# Interface chemistry of an antibody Fv designed against a YCII-related domain-containing protein

The target is a YCII-related domain-containing protein.

Target sequence: MYLVVGEQQMPAGTPEARRAQYAHMAEVVRQSPGFVRGWWGSDEADQEIGHALVVLDSREHALEFAATVARYVPDLRLRVVAVDVTASAP

Starting Fv sequence: VH: QVQLVQSGAEVKKPGASVKVSCKASGYTSTNDIIHWVRQAPGQGLEWMGRILVVLGITKYAPRLQDRVTMTRDTSTSTVYMELSSLRSEDTAVYYCARELFWGRDGFDVWGQGTTVTVSS VL: DVVMTQSPLSLPVTLGQPASISCKSSQSLLDSLGNTQLNWFQQRPGQSPRRLIYKVSNRASGVPDRFSGSGSGTDFTLKISRVEAEDVGVYYCMQSEHDPWTFGQGTRLEIK

Here is the predicted structure of the unmutated complex.
């Protein structure tokens, strides 16, 4: 399992406009090869900072995902993380 | 069946503008990158630019960036290319072409082309 | 801009014989994932272009297996193992790694 973490400056706008943009991003992202799950949201301290956390099923799919996004969405800062340990609430 | 259907032929005078539409049918266009490519009579193909439909992010060929604008209307699954300050050398067939966001497999579907004629 | 150079520009071929088209790029087309972003298109008379090959050697869906692509570095080749009458048209290579995307001049294939 691999995690891709993204951060970008969101355009100025209403909370509704930001949520709509996150929904559009999620629709595209969920079709990525190897997509497992994702979260999109606004930074609590600064609502104009958007965060995305995406789980991919393999290293290869995560690297392809990150390269594609970086090419076509240049203002998005990305990190690719190998997931070594997971935990769930009891 | 996936199709890109373009607006009809245009005849324009030098200095005018033209706006060509490209409507997607047979699928939802949320994952599309729509490119525009033109072909002057008897000549080869020239890439004009692209639009990432879901976010409206554009990239234009540097030779055209001062005169070209690409926009989209997601409610009608339509992309527009507008070229301003037309010259006789802008006479061409204008094509839209689809690239899928994932995979980077190049253009998988082309529109039928729109002839734009610029003459005095 | 990346210059794409095709040769020959005119290619008369006898039906049933092989054909080969060369395309050279002025720069590497290798992307960050190790794929080479070189594409081939066919334009039949009076029609829109259609995709034949992507990433050097991958045939697009519906493209007959008599079409094949190969190459390395900056030198690429499209081959047709046995030319058929329906293959008449103009063939273009295109690079999709560097903005602006650029095409070769085209190769006109004709039956002699």
């Amino acid at each position: 399992m691999y995690l891709v973490v993204g951060e970008q400056q969101m355009p100025a706008g209403t909370p509704e406009a930001r949520r709509a943009q996150y929904a559009h991003m999620a629709e595209v992202v969920r079709q990525s090869p190897g997509f497992v799950r994702g979260w999109w949201g606004s930074d609590e301290a600064d609502q104009e900072i958007g965060h995305a956390l995406v789980v991919l099923d393999s290293r290869e799919h995560a690297l392809e995902f990150a390269a594609t996004v970086a090419r076509y969405v240049p203002d998005l800062r990305l990190r690719v993380v190998a997931v070594d340990v997971t935990a769930s609430a009891p | 069946q996936v199709q890109l259907v373009q607006s009809g032929a245009e005849v324009k005078k030098p200095g005018a503008s033209v706006k060509v539409s490209c409507k997607a049918s047979g699928y939802t266009s949320t994952n599309d990158i729509i490119h525009w490519v033109r072909q002057a009579p008897g000549q080869g193909l020239e890439w004009m630019g692209r639009i990432l439909v879901v976010l409206g992010i554009t990239k234009y060929a540097p030779r055209l960036q001062d005169r070209v604008t690409m926009t989209r209307d997601t409610s009608t699954s339509t992309v527009y290319m507008e070229l301003s300050s037309l010259r006789s050398e802008d006479t061409a067939v204008y094509y839209c072409a689809r690239e899928l966001f994932w995979g980077r497999d190049g253009f998988d579907v082309w529109g039928q082309g729109t002839t734009v004629t610029v003459s005095s | 801009d990346v210059v794409m150079t095709q040769s020959p520009l005119s290619l008369p071929v006898t039906l049933g014989q092989p054909a080969s088209i060369s395309c050279k790029s002025s720069q590497s087309l290798l992307d960050s994932l190790g794929n080479t972003q070189l594409n081939w298109f066919q334009q039949r008379p009076g029609q829109s272009p259609r995709r034949l090959i992507y990433k050097v050697s991958n045939r697009a869906s519906g493209v007959p297996d008599r079409f094949s692509g190969s190459g390395s570095g900056t030198d690429f080749t499209l081959k047709i193992s046995r030319v058929e009458a329906e293959d008449v048209g103009v063939y273009y290579c295109m690079q999709s790694e560097h903005d602006p995307w650029t095409f070769g001049q085209g190769t006109r294939l004709e039956i002699k």

Nothing here is measured in the laboratory: structures and outcomes alike are computed predictions.

## CDR-L1 and the helix around target E64

The first variant, H:G106D + L:N35Y, is expected to leave the strength of the complex about unchanged. (H: and L: mark the binder's heavy and light chains, target residues have no prefix, and each chain is numbered sequentially.) Neither glycine nor aspartate at H:106 makes a lasting contact, and L:Y35 only grazes E64. The hydrogen bond from H:N31 to Q31 and the salt bridge from L:D99 to R71 disappear, suggesting that neither is essential. The starting design remains the current lead.

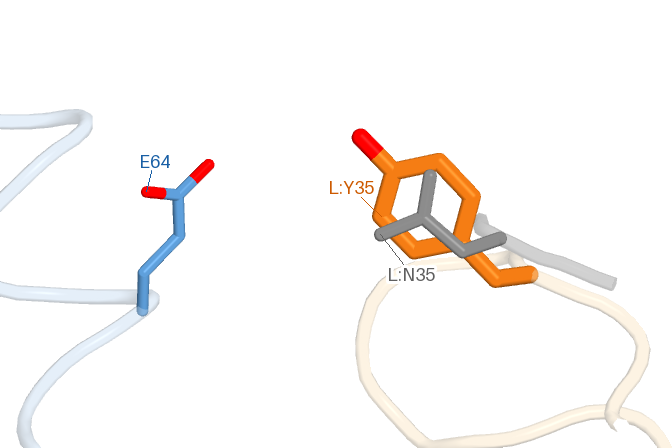
L:N35Y beside target E64, with the old side chain in gray, the new in orange and the target in blue. In every panel, a dashed line is a polar contact in that particular model; only those that persist from model to model count as bonds in the text.

With H:R104N + L:L33I introduced, predicted affinity holds steady, and neither change is kept. Asparagine removes a positive charge close to R71 but gives up packing against R71 and Y72, effects that may cancel. Isoleucine meets L63, E64 and A67 as leucine does.

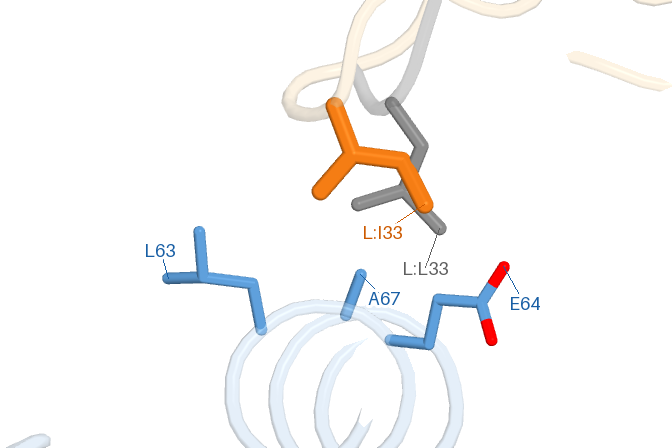
L:L33I with target L63, E64 and A67.

## The heavy-chain loops between target V28 and Y72

For H:N31T + H:F101K, the predicted binding outlook is strongly negative. In the current lead, H:N31 hydrogen-bonds to Q31 and H:F101 lies against V28, T68, V69 and Y72. The variant cannot be placed reliably on the target, so its contacts are unknown. Burying lysine's charge in this largely nonpolar patch is a plausible cause.

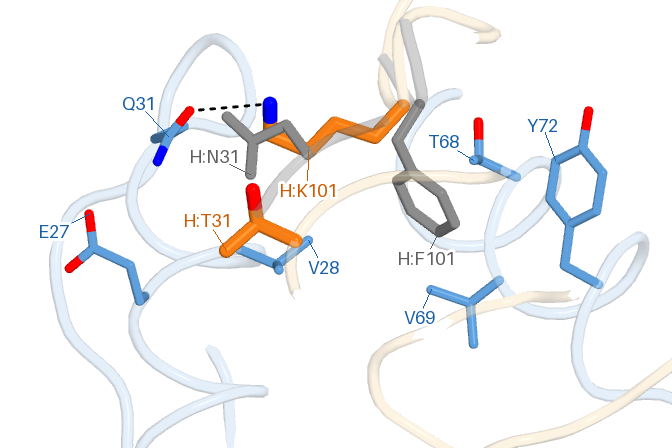
H:F101K and H:N31T with target E27, V28, Q31, T68, V69 and Y72.

With H:N31T + L:Q37F in place, the Fv is predicted to bind about as well, and the current lead stands. Threonine trades the Q31 hydrogen bond for contact with V28, while L:37 engages the target neither before nor after. Since H:N31T is tolerated here, lysine is the likelier source of the preceding loss.

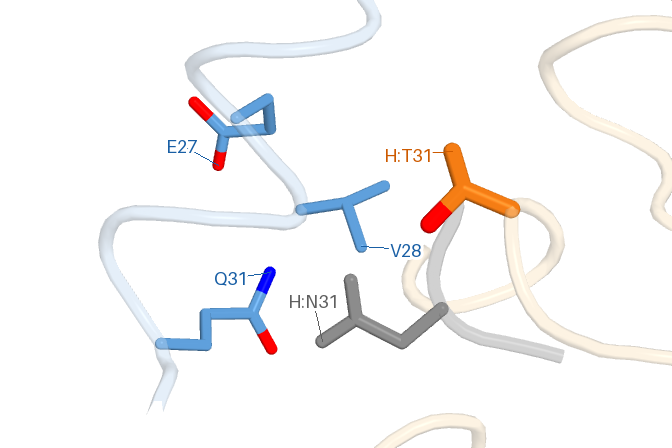
H:N31T with target E27, V28 and Q31.

H:N31V + H:W102T + L:E97W is expected to weaken the complex. H:W102 hydrogen-bonds to the V28 backbone and spreads across V28, Q31, S32, P33, F65, T68 and V69, whereas threonine reaches only S32. Valine loses the Q31 hydrogen bond, and L:W97 exchanges a salt bridge with R71 for packing while keeping the backbone bond. The missing indole at H:102 probably matters, although it is not tested alone.

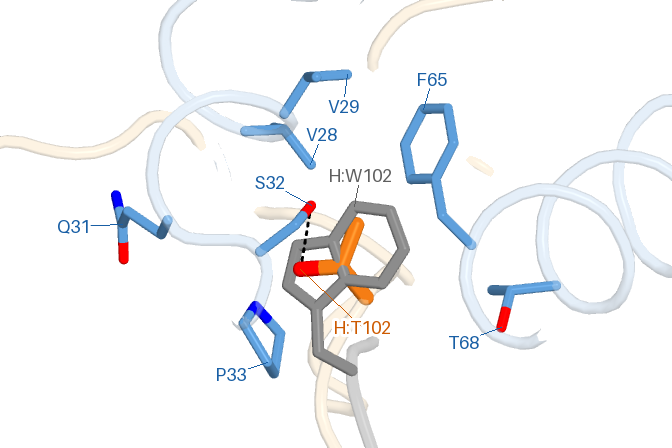
H:W102T with target V28, V29, Q31, S32, P33, F65 and T68.

With H:F101M + H:R104Q introduced, predicted affinity rises, and this variant becomes the current lead. Methionine keeps the contacts with T68, V69 and Y72 but leaves V28. Glutamine makes no persistent contact and removes the like charge beside R71. A flexible nonpolar side chain and reduced repulsion may both help, but charge relief is an incomplete explanation, since the H:R104N variant shows no gain.

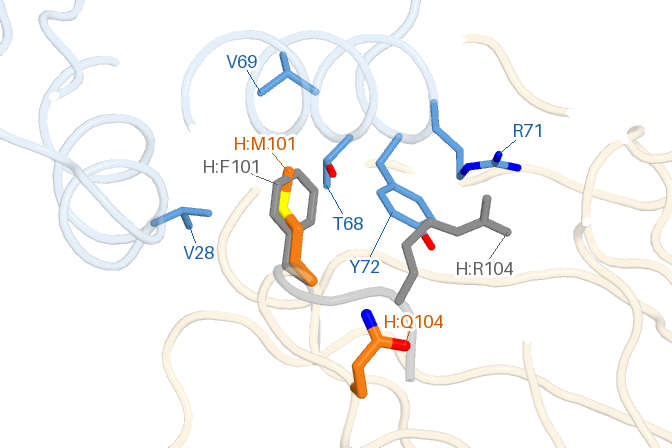
H:F101M and H:R104Q with target V28, T68, V69, R71 and Y72.

The computed binding outlook for H:I33F + H:L55N + L:L33V is sharply unfavorable. The original residues cover separate patches: H:I33 meets Y72, H:L55 meets H24 and M25, and L:L33 meets L63, E64 and A67. No dependable bound arrangement emerges, so added bulk, added polarity and shortened reach cannot be distinguished as causes.

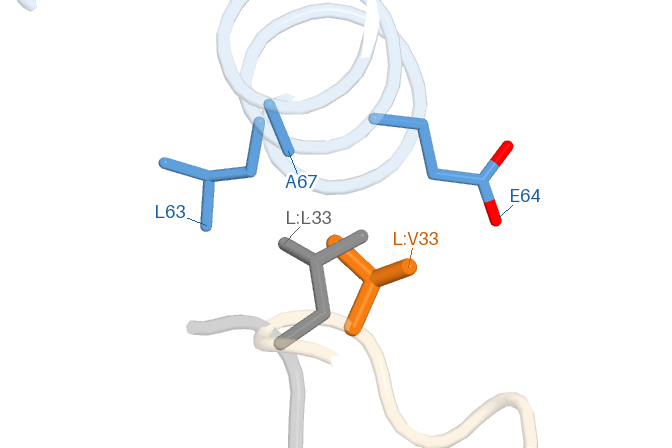
L:L33V with target L63, E64 and A67.

With H:T30A + H:N31A + L:Q37F in place, the Fv is predicted to bind better, and all three changes enter the current lead. H:A30 keeps threonine's contact with E27 and adds V28, while the hydrogen bond to Q31 passes to H:S29. Position H:31 remains marginal. L:F37 rests against R71, and L:N35 gains a hydrogen bond to E64. Smaller side chains may let CDR-H1 settle against the helix, and an aromatic ring suits arginine's flat charged group, but their contributions are unresolved.

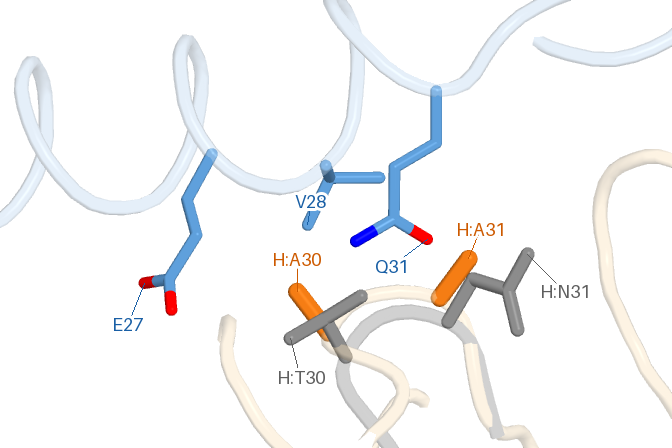
H:T30A and H:N31A with target E27, V28 and Q31.

H:A30N + H:W102E is expected to weaken the complex greatly. Asparagine replaces packing against E27 and V28 with glancing contact at H24 and V28. Glutamate merely skims S32, P33 and T68, losing tryptophan's broad footprint and its bond to the V28 backbone. A carboxylate cannot donate that bond and is costly to bury, which probably contributes.

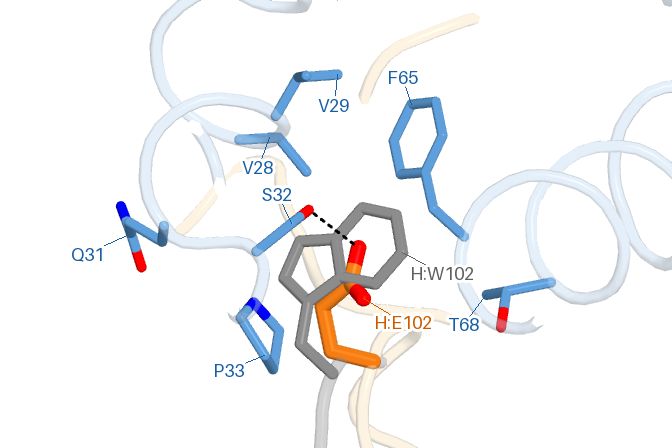
H:W102E with target V28, V29, Q31, S32, P33, F65 and T68.

## CDR-H2 and the surroundings of target R71 and E64

With H:V53P + H:V54S + L:S96D introduced, modelled affinity stays level, and the changes are not retained. Position H:53 remains out of contact, and serine only brushes H24 and V28, where H:V54 packs. H:M101 regains V28, perhaps compensating. L:96 bonds to R71 through its backbone, an interaction that aspartate preserves.

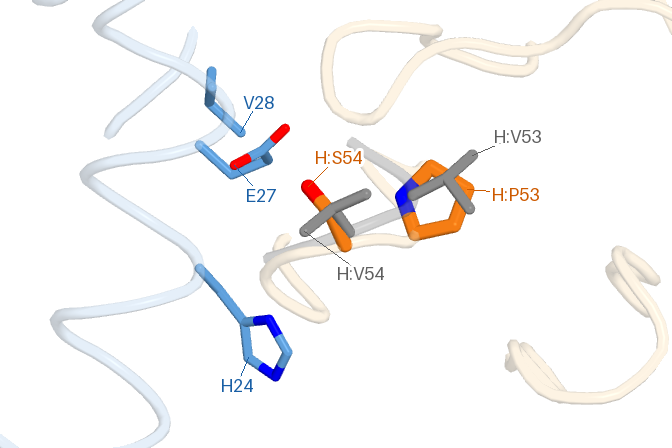
H:V54S and H:V53P with target H24, E27 and V28.

For H:L55R + L:F37W, the predicted binding outlook is much poorer. H:L55 lies against H24, M25 and V28 and makes a backbone hydrogen bond to Q21. Arginine retains only M25 and bonds to Q8 instead, while H:I57 loses P74. L:W37 still contacts R71, so the visible losses point toward a poor fit for a long, charged residue at H:55.

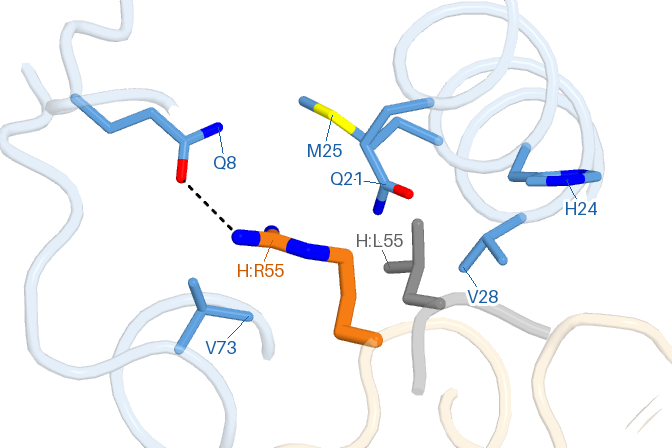
H:L55R with target Q8, Q21, H24, M25, V28 and V73.

With H:L55F + H:M101F + L:F37Y in place, the Fv is predicted to bind less well. H:F55 also retains only M25, suggesting that shape matters here as well as hydrophobicity. H:F101 adds V28 to methionine's contacts, but L:Y37 scarcely reaches R71, and H:R50 loses its bond to the R71 backbone. This mixture does not settle whether methionine is preferable at H:101.

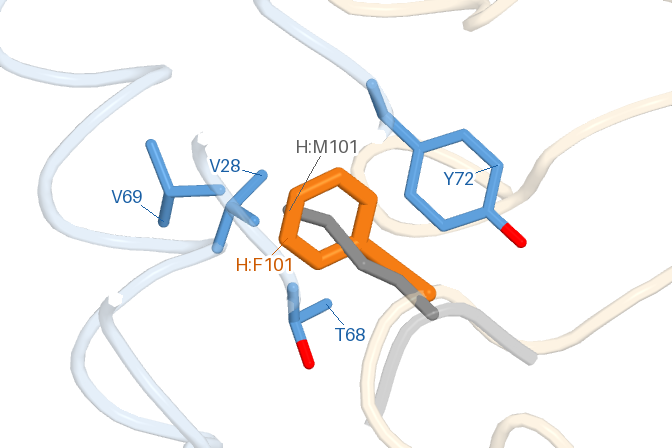
H:M101F with target V28, T68, V69 and Y72.

H:L52F + L:F37H is expected to leave the complex about as strong, so the current lead is unchanged. H:L52 only grazes V73, whereas phenylalanine reaches V28 and Y72. That gain may be offset as histidine largely releases R71 and H:L55 loses Q21 and V28.

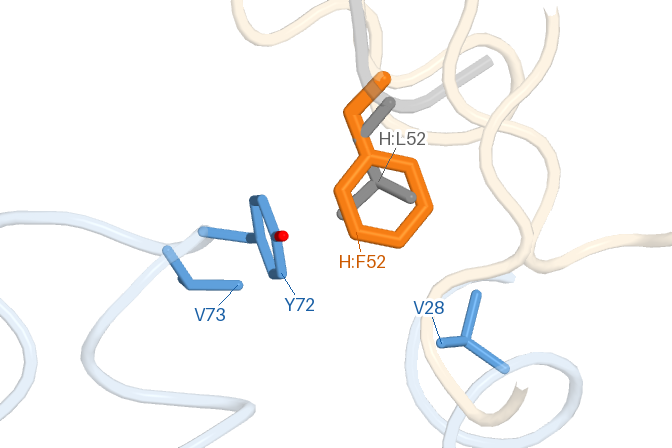
H:L52F with target V28, Y72 and V73.

With H:R50D + H:W102F introduced, predicted affinity falls. Aspartate loses arginine's packing against Y72 and its bond to the R71 backbone, although H:K59 takes over that bond. Phenylalanine preserves much of tryptophan's footprint but lacks P33, V69 and the hydrogen bond to V28. An aromatic ring may therefore be only a partial substitute, though either change could account for the loss.

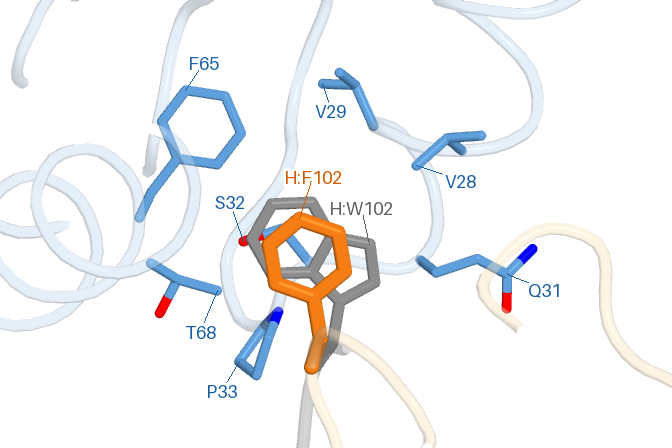
H:W102F with target V28, V29, Q31, S32, P33, F65 and T68.

The computed binding outlook for H:V53P + L:N35K is positive, and this variant becomes the current lead. Where asparagine hydrogen-bonds to E64, lysine packs against it and forms a salt bridge. Proline, like valine, makes no lasting contact and appears earlier in a neutral variant. The new charge pair is thus the likelier cause, although an effect on loop shape remains possible.

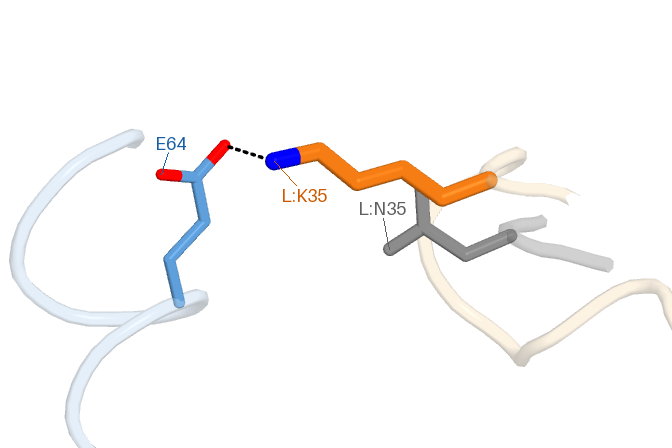
L:N35K with target E64.

## The interface as a whole

The best design carries H:T30A + H:N31A + H:V53P + H:F101M + H:R104Q + L:N35K + L:Q37F. Its interface is modelled with confidence, and it is predicted to bind far better than the starting Fv.

Final sequence: VH: QVQLVQSGAEVKKPGASVKVSCKASGYTSAADIIHWVRQAPGQGLEWMGRILPVLGITKYAPRLQDRVTMTRDTSTSTVYMELSSLRSEDTAVYYCARELMWGQDGFDVWGQGTTVTVSS VL: DVVMTQSPLSLPVTLGQPASISCKSSQSLLDSLGKTFLNWFQQRPGQSPRRLIYKVSNRASGVPDRFSGSGSGTDFTLKISRVEAEDVGVYYCMQSEHDPWTFGQGTRLEIK

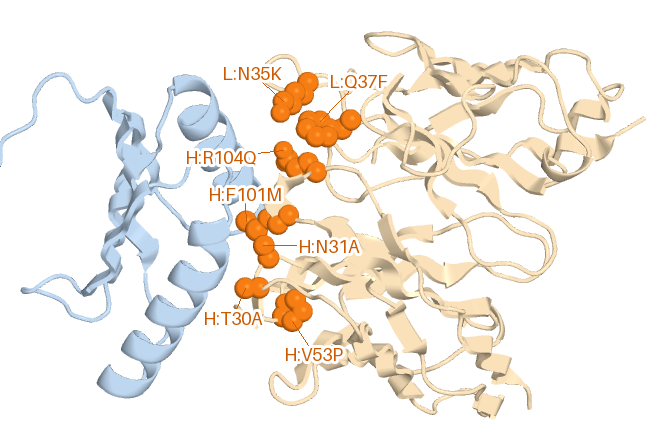
The final complex, with the target in pale blue, the binder in pale orange and side chains that differ from the start as orange spheres.

The predictions favor a largely nonpolar center spanning target V28 and Y72. Tryptophan at H:102 supplies broad packing and a hydrogen bond, supported by methionine or phenylalanine at H:101. H:I33, H:R50 and H:E99 surround Y72, while leucine at H:55 fits against H24, M25 and V28.

At the rim, they favor small residues at H:30 and H:31, an aliphatic residue such as leucine at L:33, and lysine at L:35 opposite E64. Near R71, the preferred design pairs acidic L:E97 with a neutral H:104.

The changes to avoid, all inferred from combined variants, are replacing H:W102 or H:L55, placing charge at H:101, and reversing the charge of H:R50.